The surface of this STAS/SEC14 domain-containing protein from Bradyrhizobium poses a mixed chemical problem. Along its N-terminal strand and a neighboring helix, hydrophobic side chains lie among acidic ones, so a binder must cover nonpolar surface while accommodating nearby charge.

Target sequence: MIEVDADLEEGIVTARFRGAVTNREFIDLATTIANFGSVDRVLVYLDWVGIDRWAFSVPTAGGVNEWRRARKMIARAALVHQPRLNRQAAWLAAFLRKEGVKVRSWRPQNADAAATWLRIV

Starting nanobody (VHH): QVQLQESGGGLVQAGGSLRLSCAASGTISSNPLMGWYRQAPGKERELVASITSRGKTKYADSVKGRFTISRDNAKNTVYLQMNSLKPEDTAVYYCAVYDFSGGVKVEDLTYWGQGTQVTVSS

Predicted structure:
């Protein structure tokens, strides 16, 4: 499950991942970000603390294309996760950085620092 | 629930114009993102234009300078003025409303209209 809270006037998107996360949910998040018409680029807070597993092993070609569109809309991304997700976090961070997204990973105990860093002008 | 009512599609010659309207009714947050998508046969649905409640807009590259999105917040209505239409613009056009408030499940963020056909003849 992915829950999204967004403030398009502030340009901030918070996505909280919980339990099993499906490929469709992950693609829908990308589509949502890619379709933000109100801002040049957004700040994205990805909370992976509550994720148990990815219900898919490899993103589809359509999913990769949606995330290519989405990363063009992202200025910064904070990614909060447990160490067991280091590989997935590193993959997403590298993918986003190809479009110049500033990405930092944070341990859950540093979530407040992640939120502060995300908002630095 | 949000209900979307689209109008303004039809058949037009290349170089012509159409204006699409989409009225949203029901319970909507104070700050929805509204937009237009299109889907041609055998193609994926793509963003055409979107607009915030404060009037900030985004356009697909293929329609910039030809299409204009606008909204009337009092009527919860979004418009798409389509000028200099090309045969490539032929598609079903869908109205969409994104409601981001309250930590909504990602699959429940978007309300879709039924679509309106736009056909541009050469």
């Amino acid at each position: 499950m992915i829950e999204v809270d967004a403030d398009l006037e502030e340009g901030i998107v918070t996505a909280r991942f919980r339990g099993a996360v499906t490929n469709r949910e992950f693609i829908d998040l990308a589509t949502t970000i890619a379709n933000f018409g109100s801002v040049d680029r957004v700040l994205v807070y990805l909370d992976w603390v509550g994720i148990d597993r990815w219900a898919f092993s490899v993103p589809t070609a359509g999913g990769v294309n949606e995330w290519r569109r989405a990363r063009k809309m992202i200025a910064r991304a904070a990614l909060v996760h447990q160490p067991r997700l280091n590989r997935q976090a590193a993959w997403l961070a590298a993918f986003l950085r190809k479009e110049g997204v500033k990405v930092r990973s944070w341990r859950p105990q540093n979530a407040d620092a992640a939120a502060t860093w995300l908002r630095i002008v | 629930q949000v209900q979307l009512q689209e109008s303004g599609g039809g058949l037009v010659q290349a170089g012509g114009s159409l204006r699409l309207s989409c009225a949203a009714s029901g319970t909507i947050s104070s700050n929805p993102l509204m937009g237009w998508y299109r889907q041609a046969p055998g193609k994926e649905r793509e963003l055409v234009a979107s607009i915030t409640s404060r009037g900030k807009t985004k356009y697909a590259d293929s329609v910039k300078g030809r299409f204009t999105i606008s909204r009337d917040n009092a009527k919860n209505t979004v418009y798409l003025q389509m000028n200099s239409l090309k045969p490539e613009d032929t598609a079903v056009y869908y109205c969409a409303v994104y409601d981001f408030s309250g930590g909504v499940k990602v699959e429940d963020l978007t309300y879709w209209g039924q679509g309106t056909q736009v056909t541009v003849s050469s």

All structures and binding outcomes here are computational predictions, and none has been measured. Residues are numbered sequentially along each chain, without an antibody numbering scheme. Each variant is built on the best design so far, the incumbent, and compared with it.

## Variant 1: T52N + S53H + Y98E

In the binder's CDR2, Thr52 grazes target Leu8, Glu9 and Ser38, and Ser53 has no stable contact. Tyr98 in CDR3 packs against and hydrogen-bonds to target Asn35. The variant scores below the incumbent and has no reliable pose. Adding a carboxylate near an acidic surface may be costly, but the three substitutions cannot be separated.

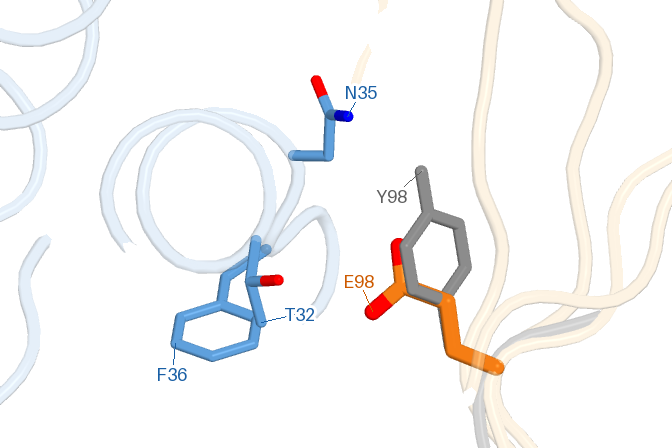
Y98E laid onto the earlier pose near target Thr32, Asn35 and Phe36, with the old side chain gray, the new one orange and target residues blue. The close-ups each come from a single predicted structure, whose polar contacts are dashed; the discussion ignores those that don't recur across predictions.

## Variant 2: T52L + F100W + E107K

Besides Thr52, this variant replaces two CDR3 residues: Phe100, which rests on target Ala6, Leu8, Thr32 and Phe36, and Glu107, which sits near the like-charged target Glu25. Computed binding goes down, and the placement becomes uncertain. Lysine should relieve the repulsion, so crowding by tryptophan or leucine is a plausible, unisolated cause.

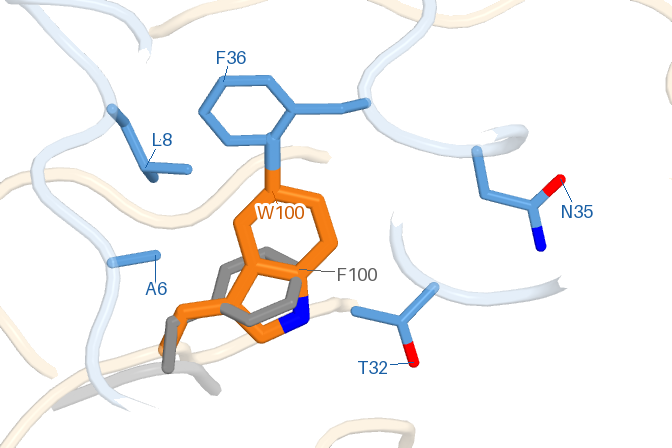
F100W near target Ala6, Leu8, Thr32 and Phe36.

## Variant 3: L33I

Binder Leu33, in CDR1, lies against target Leu8 and Phe36. Its isomer is disfavored by the calculation, which finds no dependable pose. Isoleucine is similarly hydrophobic but branches closer to the backbone, suggesting that shape matters here.

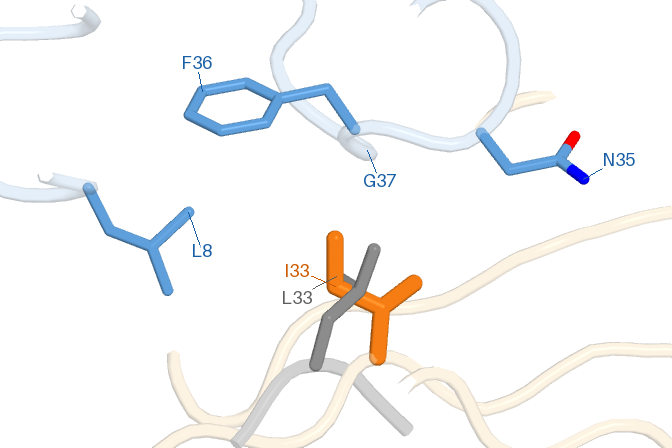
L33I near target Leu8, Asn35, Phe36 and Gly37.

## Variant 4: R54Y + T57Q + V106M

In CDR2, Arg54 lies along target Glu9, while Thr57 makes no lasting contact. Val106 in CDR3 forms a backbone hydrogen bond with target Ile2 and nestles among Ile2, Val4, Glu25, Asp28 and Leu29. The variant scores below the incumbent, with its position unresolved. Methionine may be too long for this niche, or the lost charge beside Glu9 may matter.

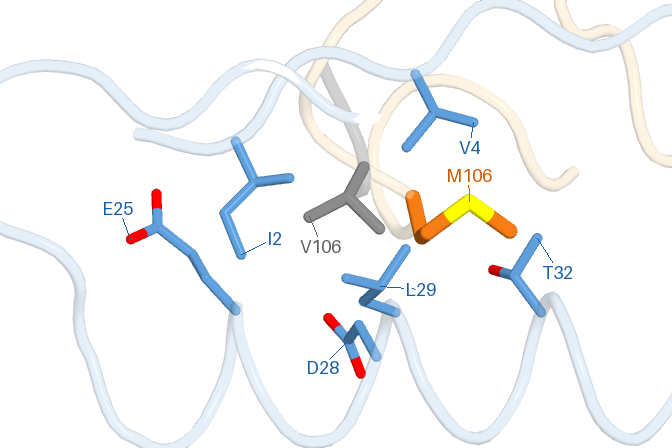
V106M laid onto the earlier pose near target Ile2, Val4, Glu25, Asp28 and Leu29.

## Variant 5: R54K

Here the binder arginine against target Glu9 is replaced alone. Computed binding is essentially unchanged, and Arg54 stays. Lysine only brushes Glu9, so a nearby positive charge may count for more than close packing.

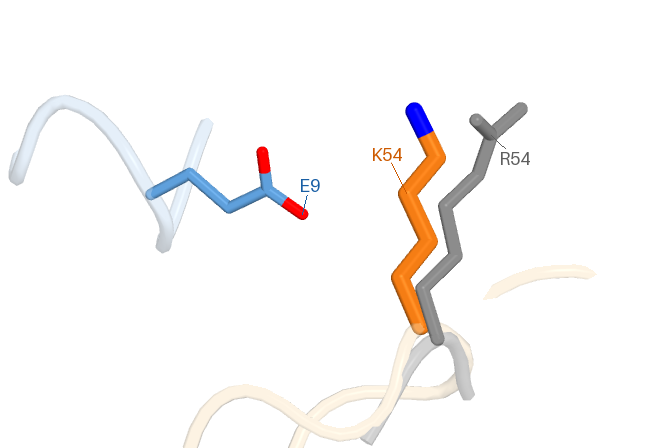
R54K beside target Glu9, with the old binder laid onto the new pose.

## Variant 6: V106A

This substitution shortens the binder valine seated between the target's strand (Ile2, Val4) and helix (Glu25, Asp28, Leu29). The calculation disfavors it and cannot settle on a pose. Alanine could still make the backbone hydrogen bond, which points to the lost side-chain packing as the likely cost.

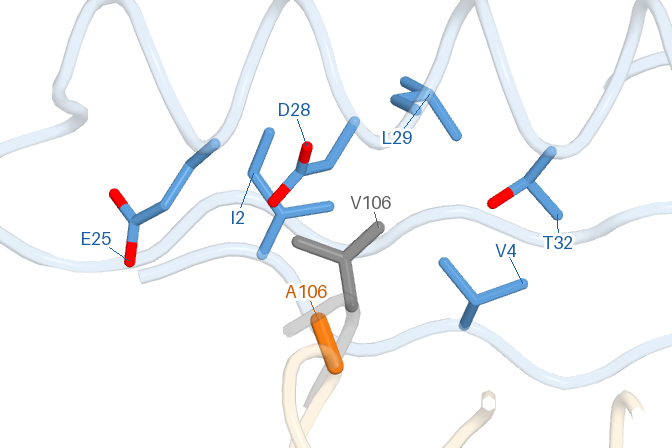
V106A laid onto the earlier pose near target Ile2, Val4, Asp28 and Leu29.

## Variant 7: P32N + K58N + K105R

Binder Pro32 in CDR1 has no persistent contact, Lys58 in CDR2 touches target Gly37, and Lys105 in CDR3 lies on target Met1. Computed binding goes up sharply, and all three substitutions enter the incumbent.

Asn32 grazes target Leu8, Asn58 packs against Val39, and Arg105 remains on Met1. Binder Asn31 gains a hydrogen bond to the backbone of target Ala6, and Phe100 now reaches target Asp5. Removing proline may let CDR1 settle against the strand, although no substitution can be credited individually.

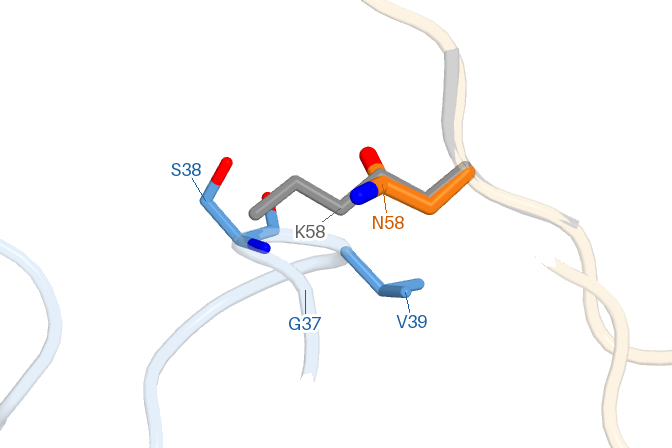
K58N near target Gly37, Ser38 and Val39, with the old binder laid onto the new pose.

## Variant 8: T52M

In the new incumbent, binder Thr52 packs against target Leu8. The methionine variant scores lower. It still reaches Leu8, but binder Phe100 loses target Asp5, so the longer side chain may shift the neighboring loops.

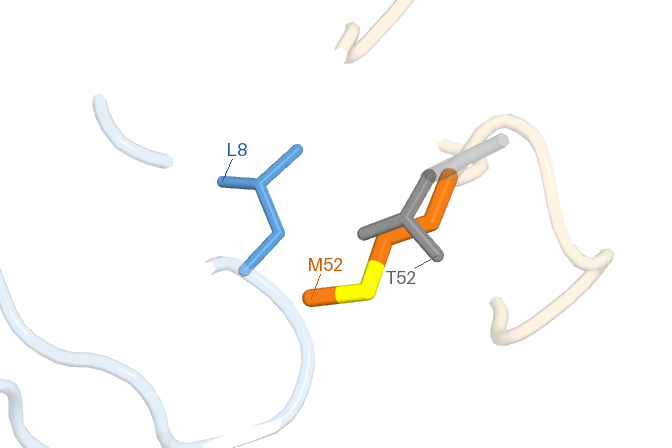
T52M beside target Leu8.

## Variant 9: F100Y

Binder Phe100 now covers target Val4, Asp5, Ala6, Leu8 and Phe36. Adding a hydroxyl to its ring is strongly disfavored by the calculation. Tyr100 keeps Ala6 and Leu8 and picks up Thr32, but loses Val4, Asp5 and Phe36, while binder Tyr98 comes off target Thr32. The largely nonpolar site probably has neither room nor a partner for the hydroxyl.

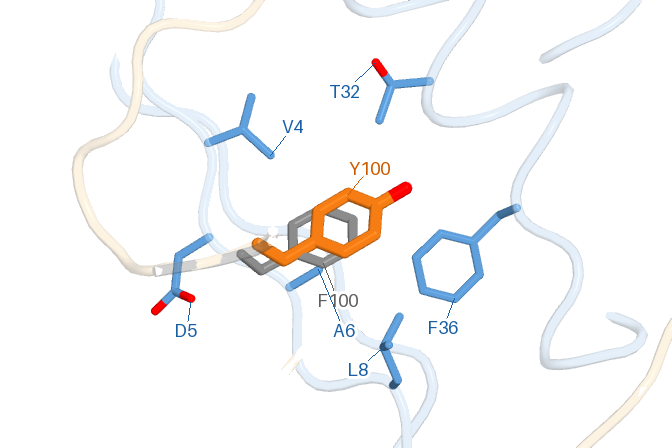
F100Y among target Val4, Asp5, Ala6, Leu8, Thr32 and Phe36.

## Variant 10: T52S

Serine removes a methyl group from the binder threonine that rests on target Leu8. Computed binding goes down. Ser52 makes only glancing contact with Leu8, and binder Arg54 no longer packs against target Glu9. With methionine also disfavored, the position appears to suit threonine's compact, branched shape.

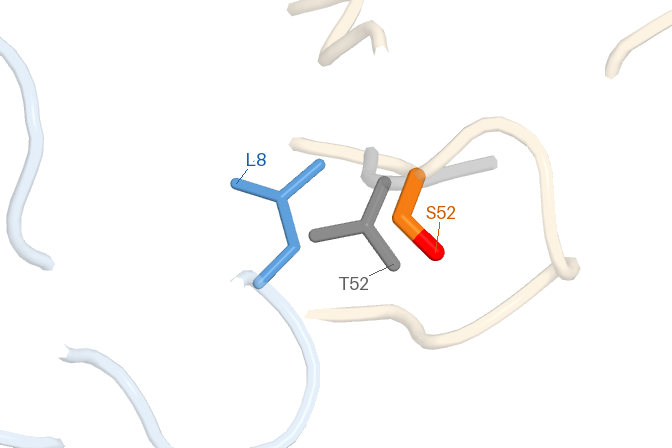
T52S beside target Leu8.

## Variant 11: Y98K + G103S + V104A

In CDR3, Tyr98 contacts target Thr32 and hydrogen-bonds to Asn35, Gly103 skims Glu3, Val4 and Asp5, and Val104 pairs with the backbone of Val4. The variant scores below the incumbent.

Lys98 scarcely reaches Thr32, Ser103 adds a faint contact with target Arg16, and Ala104 preserves the backbone bond. Elsewhere, binder Phe100 trades target Phe36 for Thr32, Leu109 loses Thr32, and Tyr37 loses its hydrogen bond to the Asn35 backbone. New contacts from binder Asn31 to target Leu8 and from Leu47 to Asn35 apparently do not compensate. The cost cannot be assigned to one substitution.

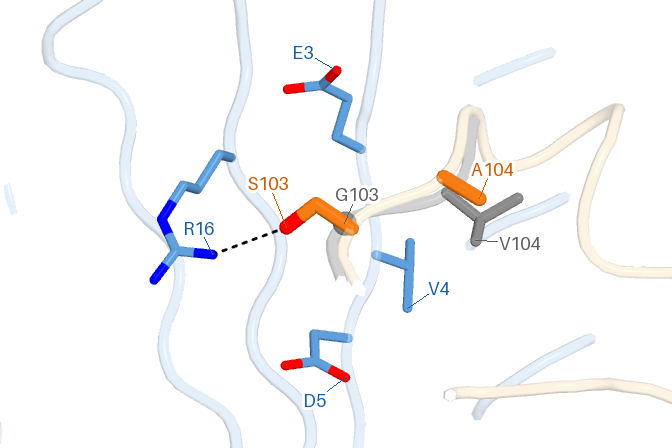
V104A and G103S near target Glu3, Val4, Asp5 and Arg16.

## Variant 12: L109F

Binder Leu109, late in CDR3, bridges target Val4 and Thr32. With phenylalanine, computed binding falls steeply and no credible pose remains. A rigid ring is probably too bulky for this space between strand and helix.

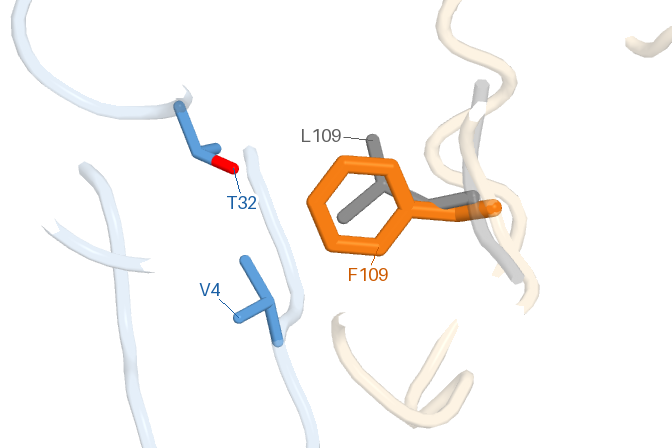
L109F near target Val4 and Thr32.

## Variant 13: N31L + L33W + L109Y

Binder Asn31 hydrogen-bonds to the backbone of target Ala6, Leu33 contacts Leu8 and Phe36, and Leu109 contacts Val4 and Thr32. The variant scores far below the incumbent and cannot be placed with confidence. Given L109F, the ring at 109 may be enough to explain this, though the lost amide and bulky tryptophan could contribute.

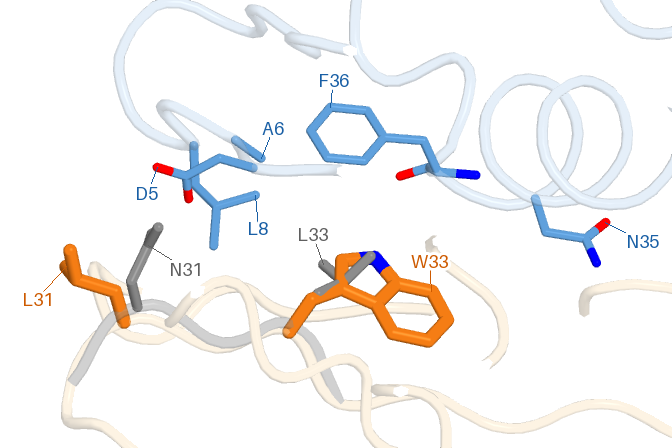
L33W and N31L laid onto the earlier pose near target Ala6, Leu8, Asn35 and Phe36.

## Variant 14: E107S

Binder Glu107 still holds its carboxylate close to target Glu25. Serine is favored by the calculation and joins the incumbent. It hydrogen-bonds to target Asp28, so the gain likely comes from exchanging repulsion for a polar contact. Binder Leu33 also moves from target Phe36 to Gly37 and Ser38, and binder Ser50 gains a hydrogen bond to the Gly37 backbone.

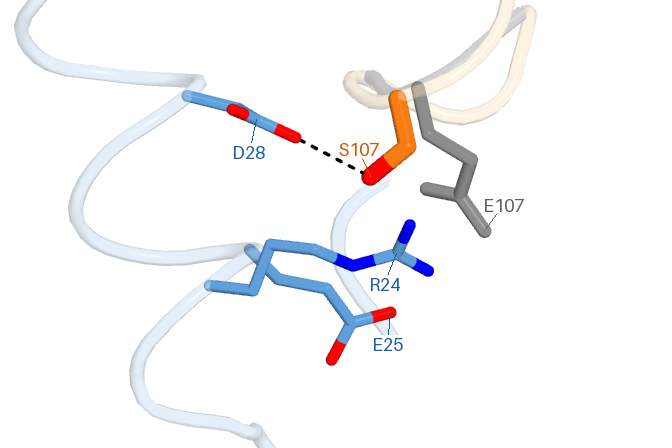
E107S near target Arg24, Glu25 and Asp28.

## Variant 15: V104H

Binder Val104 engages target Val4 through a backbone hydrogen bond. Computed binding goes down with histidine. The bond survives, but binder Leu109 loses target Thr32. Valine's preference for an extended backbone may help shape CDR3, although the contacts do not establish this.

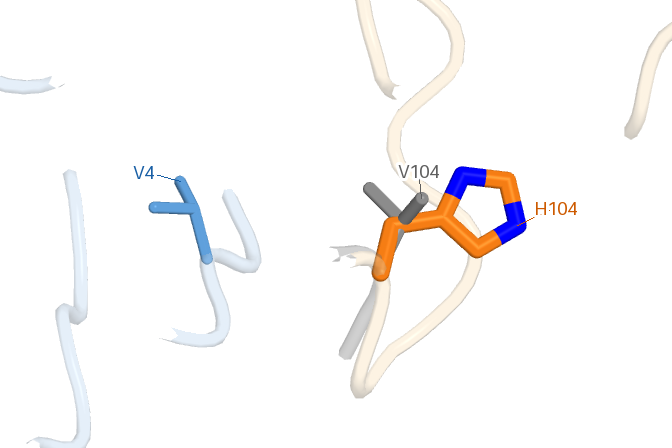
V104H beside target Val4.

## Variant 16: R54Y

Tyrosine now replaces the binder arginine on target Glu9 with no accompanying change. The calculation disfavors it by a wide margin. Tyr54 packs against Leu8 and Glu9, while binder Leu33 loses Leu8, Gly37 and Ser38. Binder Asn31 gains contact with Leu8 and Asn58 bonds to the Ser38 backbone, evidently too little in return. Since lysine is tolerated, the likely costs are the lost positive charge and a ring that displaces Leu33.

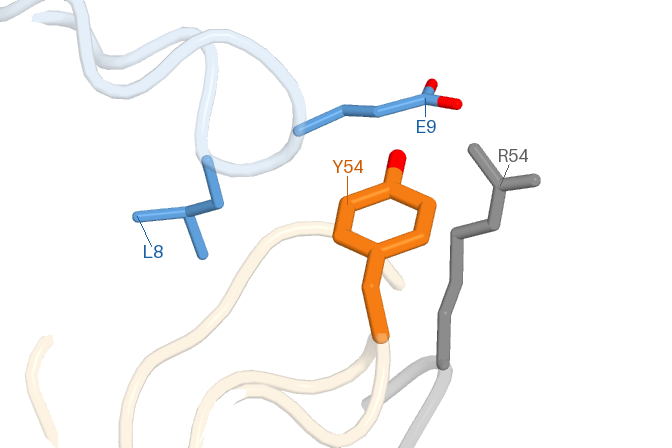
R54Y beside target Leu8 and Glu9.

## Variant 17: L33W + S50I + F100D

Binder Leu33 touches target Leu8, Gly37 and Ser38, Ser50 in CDR2 packs against Gly37 and bonds to its backbone, and Phe100 covers Val4, Asp5, Ala6, Leu8 and Phe36. Computed binding drops heavily, leaving no trustworthy pose. Aspartate would put a charge on a mostly hydrophobic patch beside Asp5, but added bulk at 33 and the lost hydroxyl at 50 are also possible causes.

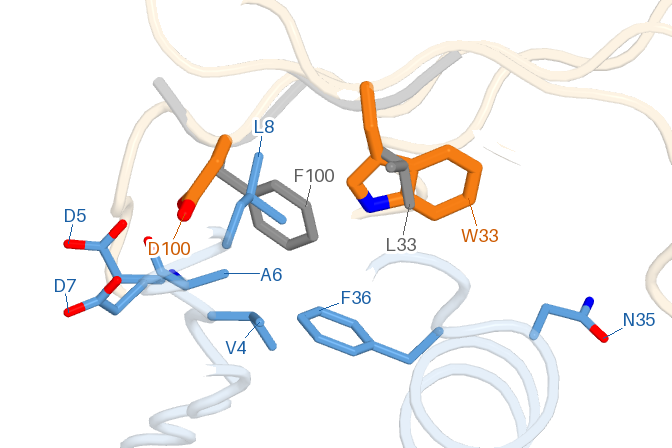
F100D and L33W laid onto the earlier pose near target Val4, Asp5, Ala6, Leu8 and Phe36.

## Variant 18: Y98L

In the current incumbent, binder Tyr98 packs against target Thr32 and no longer hydrogen-bonds to Asn35. The leucine variant scores above it and is retained. Leu98 only lightly touches Thr32 and Asn35, while binder Phe100 gains Thr32. A smaller nonpolar neighbor may let that ring seat more fully. The earlier glutamate and lysine, both in disfavored combinations, also remove the tyrosine ring but introduce charge.

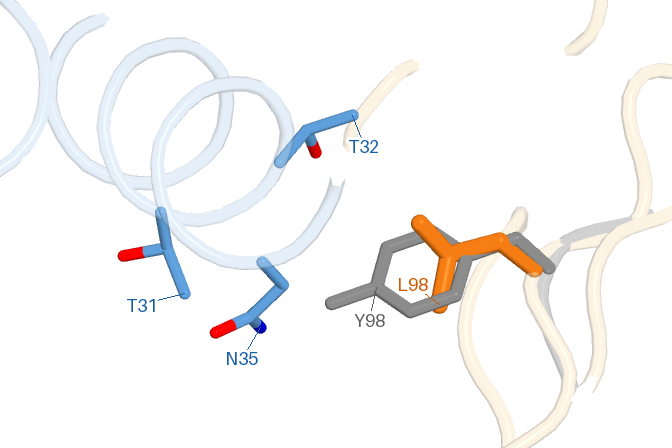
Y98L near target Thr31, Thr32 and Asn35.

## The resulting design

The best design carries P32N + K58N + Y98L + K105R + E107S. Its computed binding is far above that of the starting nanobody, and its interface is predicted with confidence.

Final sequence: QVQLQESGGGLVQAGGSLRLSCAASGTISSNNLMGWYRQAPGKERELVASITSRGKTNYADSVKGRFTISRDNAKNTVYLQMNSLKPEDTAVYYCAVLDFSGGVRVSDLTYWGQGTQVTVSS

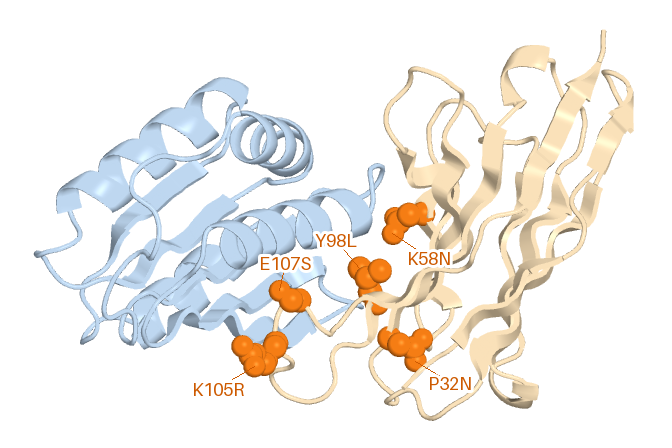
The whole final complex, with the target pale blue, the binder pale orange and side chains that differ from the start as orange spheres.

## What the target asks of a binder

The predictions favor a CDR3 that pairs with the target's N-terminal strand and fits closely between that strand and the helix. Binder Val104 and Val106 make backbone hydrogen bonds to target Val4 and Ile2, and Val106 also fills the niche by Leu29, where alanine appears too small. Phe100 covers the patch formed by Val4, Asp5, Ala6, Leu8, Thr32 and Phe36, and Leu109 spans Val4 and Thr32. Beside them, leucine is preferred to tyrosine at 98.

Around target Leu8, the calculations favor binder Leu33 and Thr52 over the alternatives tried. At the acidic margins, they favor arginine or lysine at 54 near Glu9, and a small neutral hydrogen-bond donor at 107 near Glu25 and Asp28. Asn32, Asn58 and Arg105 are supported only as a set. In the final model, binder Asn31 bonds to the backbone of target Ala6, Tyr37 to that of Asn35 and Lys56 to that of Glu9, while Glu44 forms a salt bridge with Arg69, though no variant tests these contacts individually.

The predictions argue against a hydroxyl on the ring at 100, aromatic bulk at 54 or 109, histidine at 104 and a carboxylate at 107. At the closely packed positions, even conservative changes in size or branching lower computed binding.